Client: The target is citrate lyase holo-[acyl-carrier protein] synthase from Tissierellia.

Target sequence: MGEEIFYQILQSREDRASFQEEIINKYNNPIISFTLNIPGPKKDSEGYRKIHDLGMELIWNKLRELGYNIEYRSKKDKSTGPEGYFSVDIDPLVLKKVTVKIEEEHELGRLFDIDVFDKNHEQVGRRDLGINPRRCLICEEQAKVCSRAGTHSLEELIHKIDNIYNLYFHNF

Starting minibinder: QNFAFFRLGGFSEKQKKIIFKAFREVWESLGEPEDFTDEEVEERVSNMSDEEFEKLMQSALQN

A model of the two together, with the target as the first chain:
């Protein structure tokens, strides 16, 4: 694993947190911070940007269908992975419900990591809705438990992601 | 054999603060205390096996 990309990925988390705060300070509303649930050091690719673009449209379309005004939307395509941001005048628990529904119902939804932060920059999680944590890509266990235990290799996880991508885009 | 220089030697002190924060977060998620000083984190990294260090780095990328 390259030392430079390792640091850049970790630094990108700090940069995202700073940008989230900047958006909250400007618009004084809850936000979405949208990344992909991709393991390992390869966080960016043409395919991943395509998945992320689709997720950006799904979030936009769903919020507009529900009648919410989106005050801010942006996307940053970076070597550390695509990043998406929205600011929306909406109750943060309602926003979290919308994002969880997208993650659970869409065929690519398991690859989405759609985080919600309130106006105090505090994360709103699945626990705040009383629902189960995200499940592992490969098995029915909690994703966090499988990750900590190292139950599945990086190769297995990437293979599963590739299968999800190819099935959705009909690349047999 | 100690590979501390090669593991962390290419990073500035500012970069190490970011890296050490991520390592503490991994250890906290495994039930360990997160109160290690930067010096204690650096010593722990220098003393672990190559396999342990690779696993730690991979775990840090999963957050």
């Amino acid at each position: 694993m390259g030392e430079e990309i390792f640091y850049q990925i970790l630094q990108s988390r700090e940069d995202r947190a700073s940008f989230q705060e900047e958006i909250i300070n400007k618009y004084n509303n809850p936000i979405i911070s949208f990344t992909l649930n991709i393991p390992g050091p390869k966080k960016d690719s043409e395919g991943y940007r395509k998945i992320h673009d689709l997720g950006m449209e799904l979030i936009w379309n769903k919020l507009r269908e529900l009648g919410y005004n989106i005050e801010y939307r942006s996307k940053k395509d970076k070597s550390t992975g695509p990043e998406g941001y929205f600011s929306v005048d909406i109750d943060p628990l309602v926003l979290k419900k919308v994002t969880v529904k997208i993650e659970e119902e869409h065929e690519l939804g398991r690859l989405f990591d759609i985080d919600v932060f309130d106006k105090n920059h505090e994360q709103v999680g699945r626990r705040d809705l009383g629902i189960n944590p995200r499940r592992c890509l490969i098995c029915e266990e909690q994703a966090k438990v499988c990750s900590r235990a190292g139950t599945h290799s990086l190769e297995e996880l990437i293979h599963k992601i590739d299968n999800i991508y190819n099935l959705y885009f009909h690349n047999f | 054999q100690n590979f501390a220089f090669f593991r962390l030697g290419g990073f500035s002190e500012k970069q190490k603060k970011i890296i050490f924060k991520a390592f503490r977060e991994v250890w906290e998620s495994l039930g360990e205390p997160e109160d290690f000083t930067d010096e204690e984190v650096e010593e722990r990294v220098s003393n672990m096996s190559d396999e342990e260090f690779e696993k730690l780095m991979q775990s840090a990328l999963q957050n």

Consultant: All structures and outcomes here are computed, not measured, with each swap's effect inferred from how favorable the predicted interface looks.

Client: What does aspartate in place of the binder's Ser29 do?

Consultant: It ranks higher and becomes the baseline. Ser29, in the binder's first helix, hydrogen-bonds through its backbone to the target's Arg148. Aspartate forms a salt bridge with that arginine and also lies against the target's Lys144, so a negative charge appears to suit this basic patch. Nearby, the binder's Val26 and Leu30 gain contacts with the target's Arg148 and Ala149, respectively.

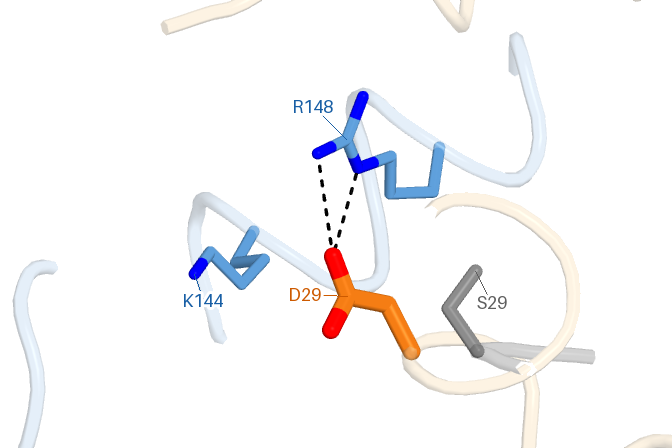
Aspartate in place of Ser29 beside the target's Lys144 and Arg148, with the old side chain gray, the new one orange and target residues blue. Each close-up shows one of several predicted models, with close polar atoms joined by dashes; a bond that most other predictions lack is treated as absent in the text.

Client: And leucine in place of Gln62?

Consultant: That variant ranks lower. Gln62, in the binder's tail, rests against the target's Pro39 and Ser147 and makes a backbone hydrogen bond to Arg13. Leucine turns to the target's Ile5, Phe6, Gly40 and Pro41 instead. The binder shifts, and its Ile19 leaves the target's Phe6. The new hydrophobic contacts seem not to repay the disturbance.

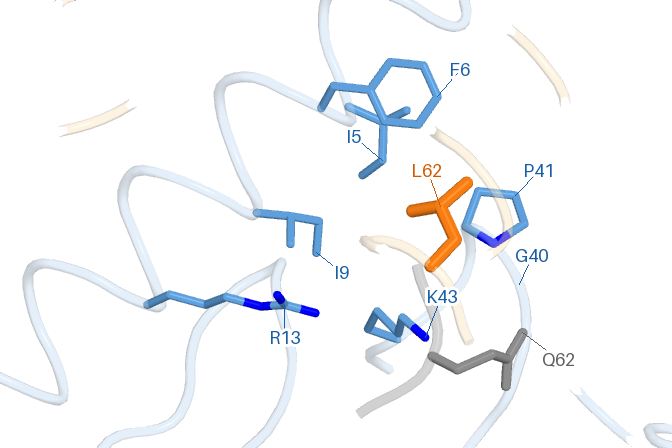
Leucine in place of Gln62, with target residues including Ile5, Phe6, Gly40 and Pro41.

Client: How about serine in place of Ile18, with aspartate in place of Asn63?

Consultant: The pair is predicted to diminish binding sharply. Ile18, in the first helix, covers the target's Tyr7, Leu10 and Glu14, whereas the small serine only hydrogen-bonds to Glu14. At the binder's tip, Asn63 bonds to the backbone of the target's Leu36. Aspartate forms salt bridges with the target's Arg13 and Arg16 but sits near its like-charged Asp113. Lost packing, repulsion or both could be responsible.

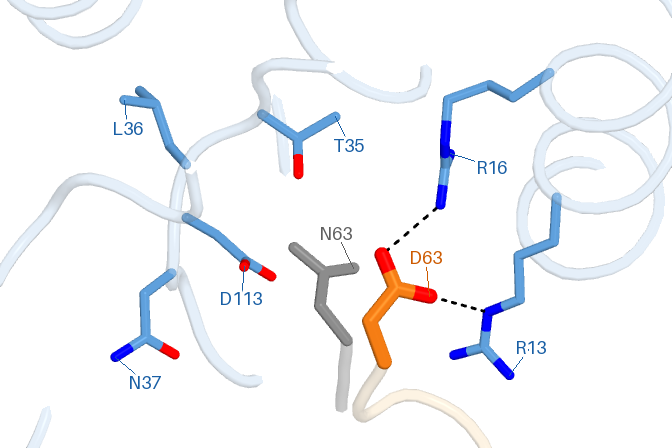
Aspartate in place of Asn63, with target residues including Arg13, Arg16 and Asp113.

Client: What if arginine in place of Ser59 accompanies leucine in place of Gln62?

Consultant: This ranks far lower. Leu62 again moves toward the target's Ile5 and Phe6, and the binder shifts. Ser59, in the third helix, hydrogen-bonds with the target's Arg148 both through its own backbone and to that residue's backbone; arginine keeps only the latter link. The drop exceeds that of leucine alone, suggesting that a large positive side chain fits poorly beside Arg148.

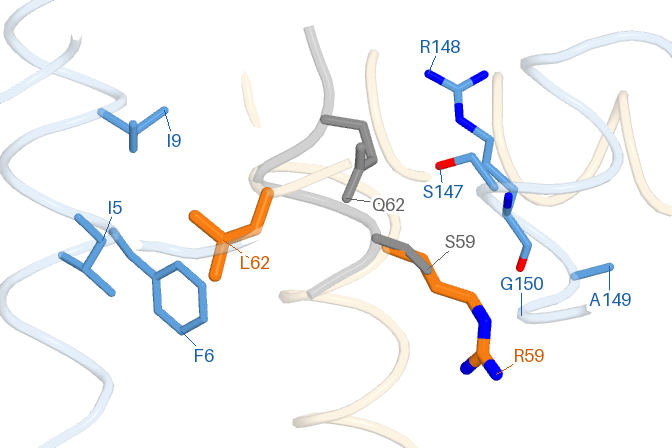
Leucine in place of Gln62 and arginine in place of Ser59, with target residues including Ile5, Phe6 and Arg148.

Client: Take proline in place of Glu54, asparagine in place of Gln58 and methionine in place of Gln62.

Consultant: Together they rank much lower. Position 54 stays clear of the target, and position 58 trades a graze of the target's Met1 for one of Phe6. Met62 behaves like the leucine, moving to the target's Ile5, Phe6 and Gly40 as the binder shifts. Proline could also strain the third helix, but the effects can't be separated.

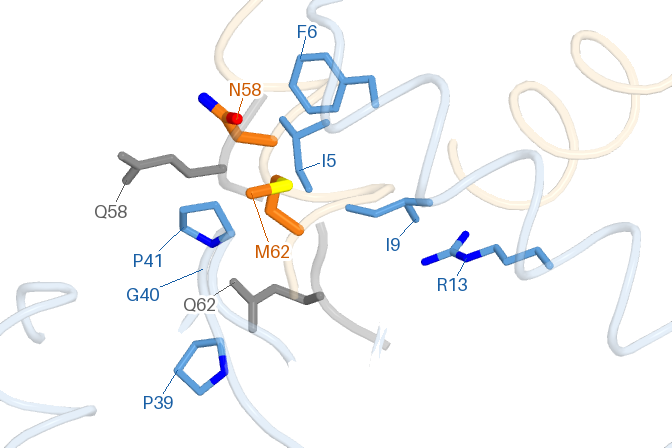
Methionine in place of Gln62 and asparagine in place of Gln58, with target residues including Ile5, Phe6 and Gly40.

Client: What comes of tryptophan in place of Val26?

Consultant: A large predicted fall in binding. Val26, in the first helix, lies against the target's Arg148, while tryptophan finds no lasting contact. The binder's Leu30 and Lys55 also lose touch with the target's Ala149. The bulky ring probably can't use the space that valine fills.

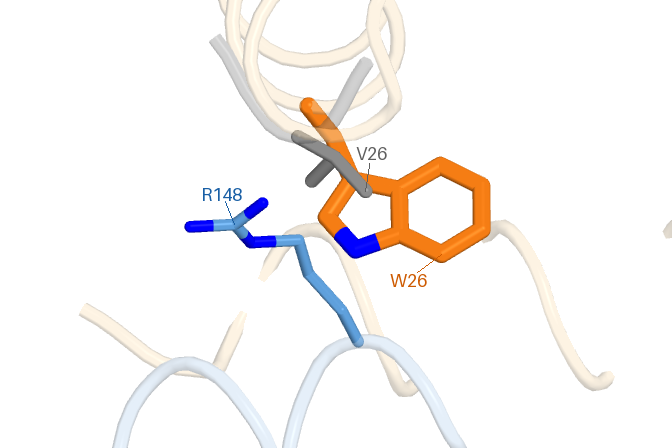
Tryptophan in place of Val26, with the target's Arg148.

Client: And leucine in place of Phe11?

Consultant: It ranks far below the baseline. Phe11, in the loop before the first helix, leans on the target's Glu3. Leucine meets the target's Tyr7 and Leu10 instead, and the binder slides, its Gln15 and Ile18 leaving Tyr7. Both side chains are hydrophobic, so the ring's size and shape may be what keeps the helix aligned.

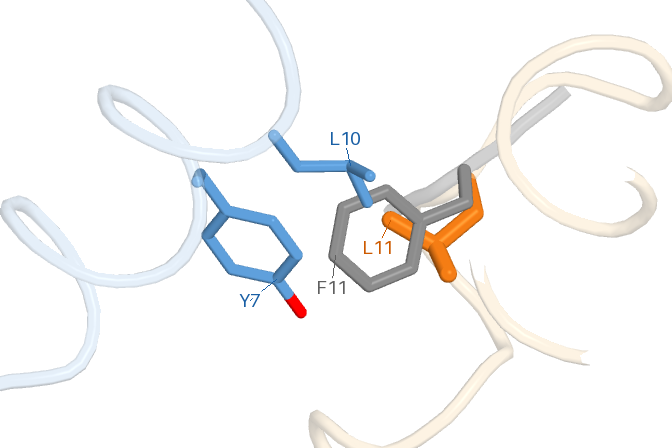
Leucine in place of Phe11 near the target's Tyr7 and Leu10, with the old binder laid onto the new pose.

Client: What about glutamate in place of Lys14, plus arginine in place of Ser59?

Consultant: That combination is predicted to diminish binding. Position 14 of the binder has no persistent target contact with either charge. Arg59 retains a bond to the backbone of the target's Arg148 but loses serine's other contacts there, and the binder's Val26 lets go of Arg148 too. This fits the earlier concern about arginine, though the glutamate may contribute.

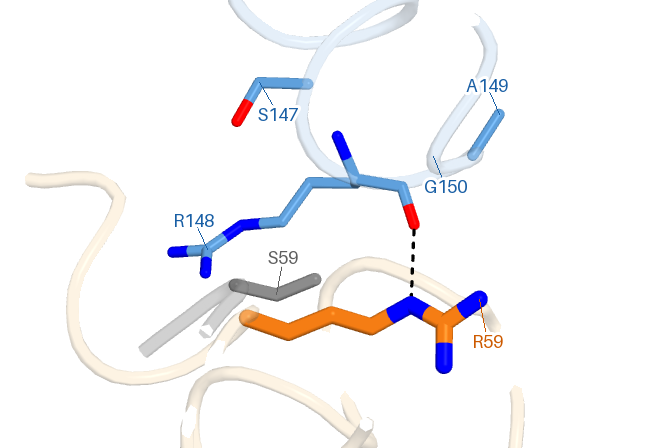
Arginine in place of Ser59, with the target's Ser147, Arg148, Ala149 and Gly150.

Client: Suppose we put leucine in place of Arg7 and leucine in place of Phe23.

Consultant: The variant ranks lower. In the binder's opening loop, Leu7 settles against the target's Glu3, which arginine only brushes. In the first helix, Phe23 touches the target's Phe6, and leucine doesn't. Losing that aromatic pairing is a plausible cause, but neither swap is isolated.

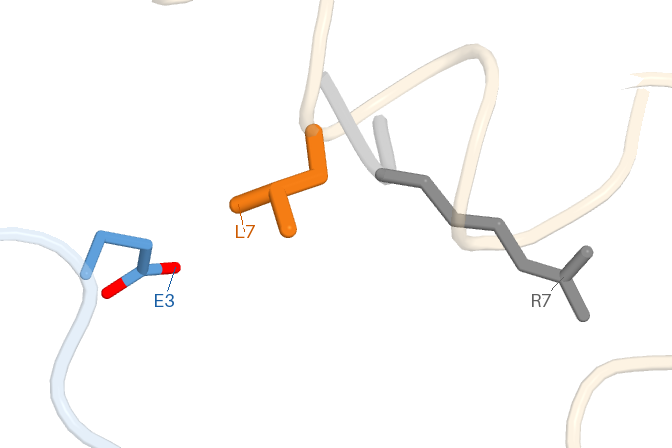
Leucine in place of Arg7, with the target's Glu3.

Client: And methionine in place of Phe23, by itself?

Consultant: It is predicted to diminish binding greatly. Methionine also fails to hold the target's Phe6, and although the binder's Phe3 picks up that residue, its Leu30 and Leu61 lose contacts elsewhere. Both replacements suggest that position 23 needs a ring's reach and flat face.

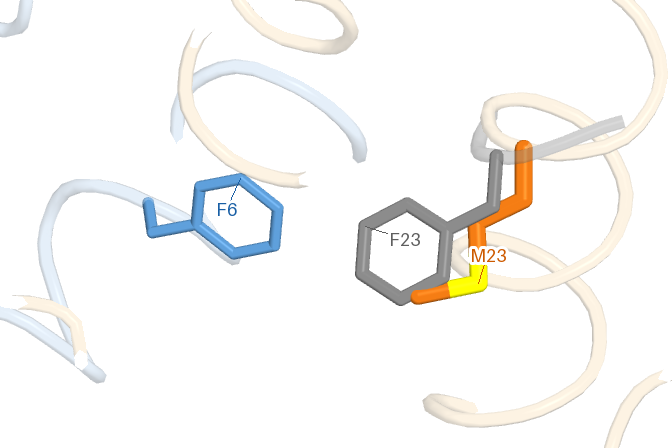
Methionine in place of Phe23, with the target's Phe6.

Client: How does glycine in place of Glu34 fare with leucine in place of Gln58?

Consultant: This variant ranks higher, so both swaps join Asp29 in the baseline. Position 34, in a binder loop, stays off the target. Gln58 grazes the target's Met1, while leucine lightly touches its Gly40, Pro41 and Leu154. A nonpolar side chain may suit those neighbors, but such faint contacts don't really explain the gain.

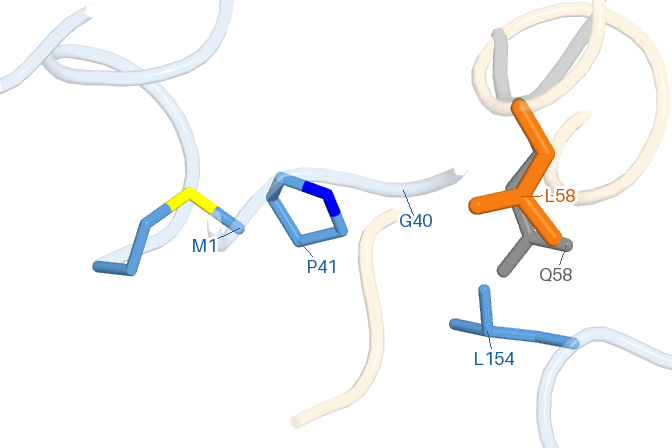
Leucine in place of Gln58, with the target's Met1, Gly40, Pro41 and Leu154.

Client: What happens with glutamine in place of Gly10, phenylalanine in place of Asp38 and arginine in place of Ser59?

Consultant: They rank far lower, and the binder can't be placed reliably, so the new contacts are unknown. In the baseline, the binder's Gly10 skims the target's Glu3, its Asp38 in the second helix is off the interface, and its Ser59 bonds with the target's Arg148. Arg59 is already suspect, but any of these swaps could matter.

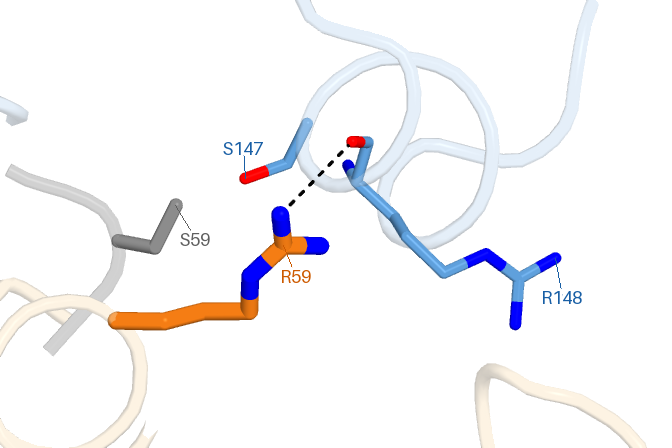
Arginine in place of Ser59, with the target's Ser147 and Arg148.

Client: And glutamine in place of Gly10 with proline in place of Asn63?

Consultant: Again the variant ranks much lower, with no trustworthy placement. In this baseline Asn63 hydrogen-bonds to the target's Asp113, which proline's side chain cannot do. Yet Gln10 is common to both unplaced variants. Glycine allows backbone angles that other residues resist, and the loop leading to the binder's Phe11 may need them.

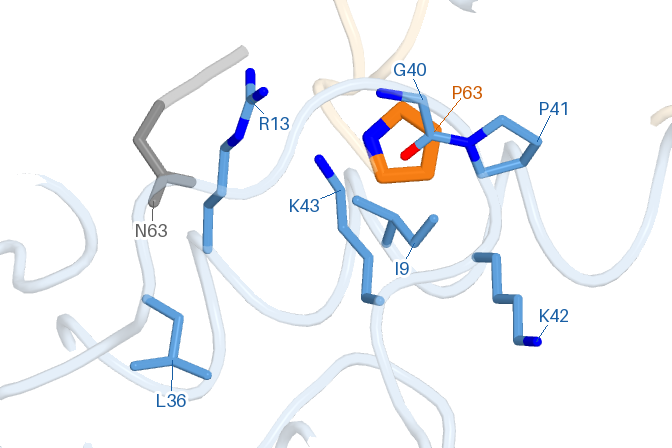
Proline in place of Asn63, with the variant laid onto the earlier design's pose near the target's Arg13, Leu36 and Lys43.

Client: Consider aspartate in place of Gln1, valine in place of Phe11 and serine in place of Met57.

Consultant: Predicted binding diminishes steeply. The binder's first residue is off the interface either way. Phe11 now lies against the target's Glu3 and Tyr7, and Met57, in the third helix, against the target's Phe6. Neither smaller replacement keeps a contact, and the binder adopts a different pose. Stripping both hydrophobic supports is the likely cause, though their shares are unknown.

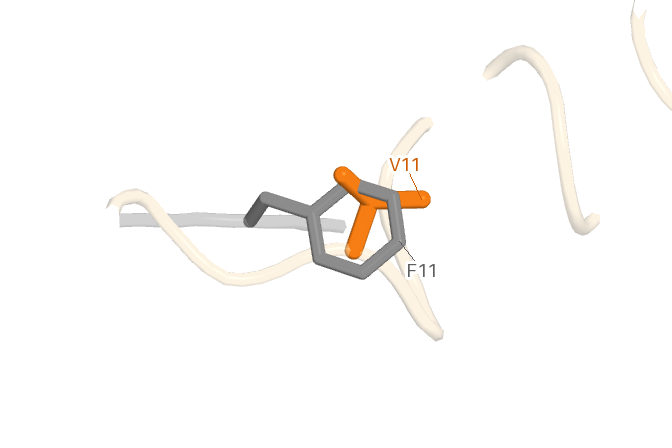
Valine in place of Phe11, with the old binder laid onto the new pose and no target residue close enough to be drawn.

Client: What about proline in place of Ala4, alanine in place of Glu25 and proline in place of Asn63?

Consultant: This set is predicted to boost binding and is carried into the baseline. Binder positions 4 and 25 stay away from the target. Pro63 gives up the bond to the target's Asp113 and nestles against its Asn37, while the binder's Met57, Leu58 and Leu61 gain contact with the target's Met1. No single swap can take the credit, but proline is evidently tolerated at the tip, which points to Gln10 in the earlier pairing.

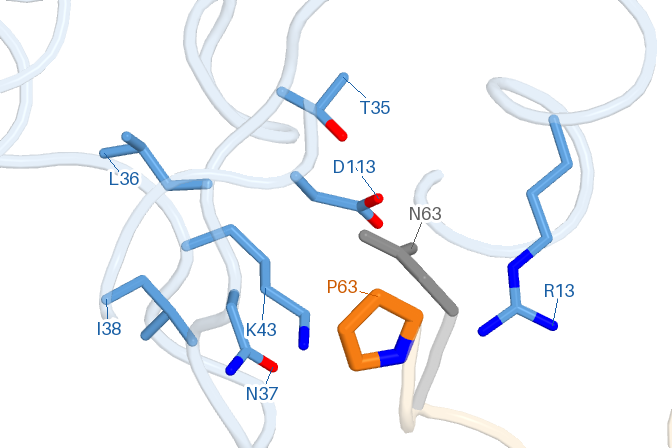
Proline in place of Asn63, with target residues including Arg13, Asn37 and Asp113.

Client: And alanine in place of Leu61?

Consultant: It ranks lower. Leu61, at the end of the third helix, fits among the target's Met1, Phe6, Ile9, Gly40 and Pro41. Alanine keeps the backbone hydrogen bonds to the target's Arg13 and Lys43 but no longer reaches Gly40 or Pro41, apparently leaving the pocket underfilled.

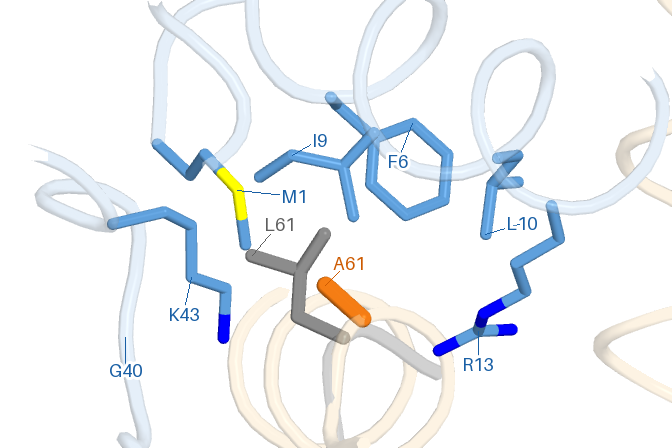
Alanine in place of Leu61, with target residues including Met1, Phe6, Ile9 and Gly40.

Client: Which design comes out best overall?

Consultant: The one carrying Pro4, Ala25, Asp29, Gly34, Leu58 and Pro63. It ranks far higher than the start, and its interface is predicted with confidence.

Final sequence: QNFPFFRLGGFSEKQKKIIFKAFRAVWEDLGEPGDFTDEEVEERVSNMSDEEFEKLMLSALQP

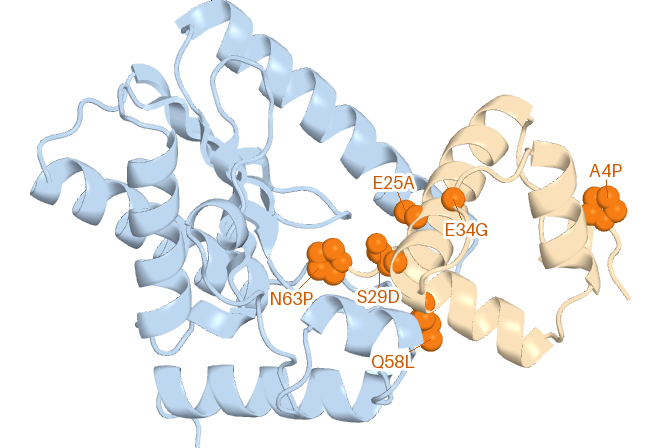
The whole final complex, with the target pale blue, the binder pale orange and side chains that differ from the start as orange spheres.

Client: So what does this target want from a binder?

Consultant: The predictions favor hydrophobic cover for the target's Phe6, Tyr7 and Leu10, supplied by the binder's aromatic Phe11 and Phe23 along with Ile18, Ile19, Ala22 and Met57. The binder's Leu61 fills the pocket by the target's Pro41, and its Lys21 pairs with the target's Glu14. Around the target's Lys144 and Arg148, they favor an acidic binder residue at 29, a compact one at 26 and a small hydrogen-bonding one at 59.

They disfavor smaller or nonaromatic replacements at binder positions 11 and 23, shrinking Leu61, bulk at 26 and hydrophobic replacements for Gln62. With less certainty, since these swaps only come in combinations, they also argue against arginine at 59, serine at 18 or 57, and giving up Gly10.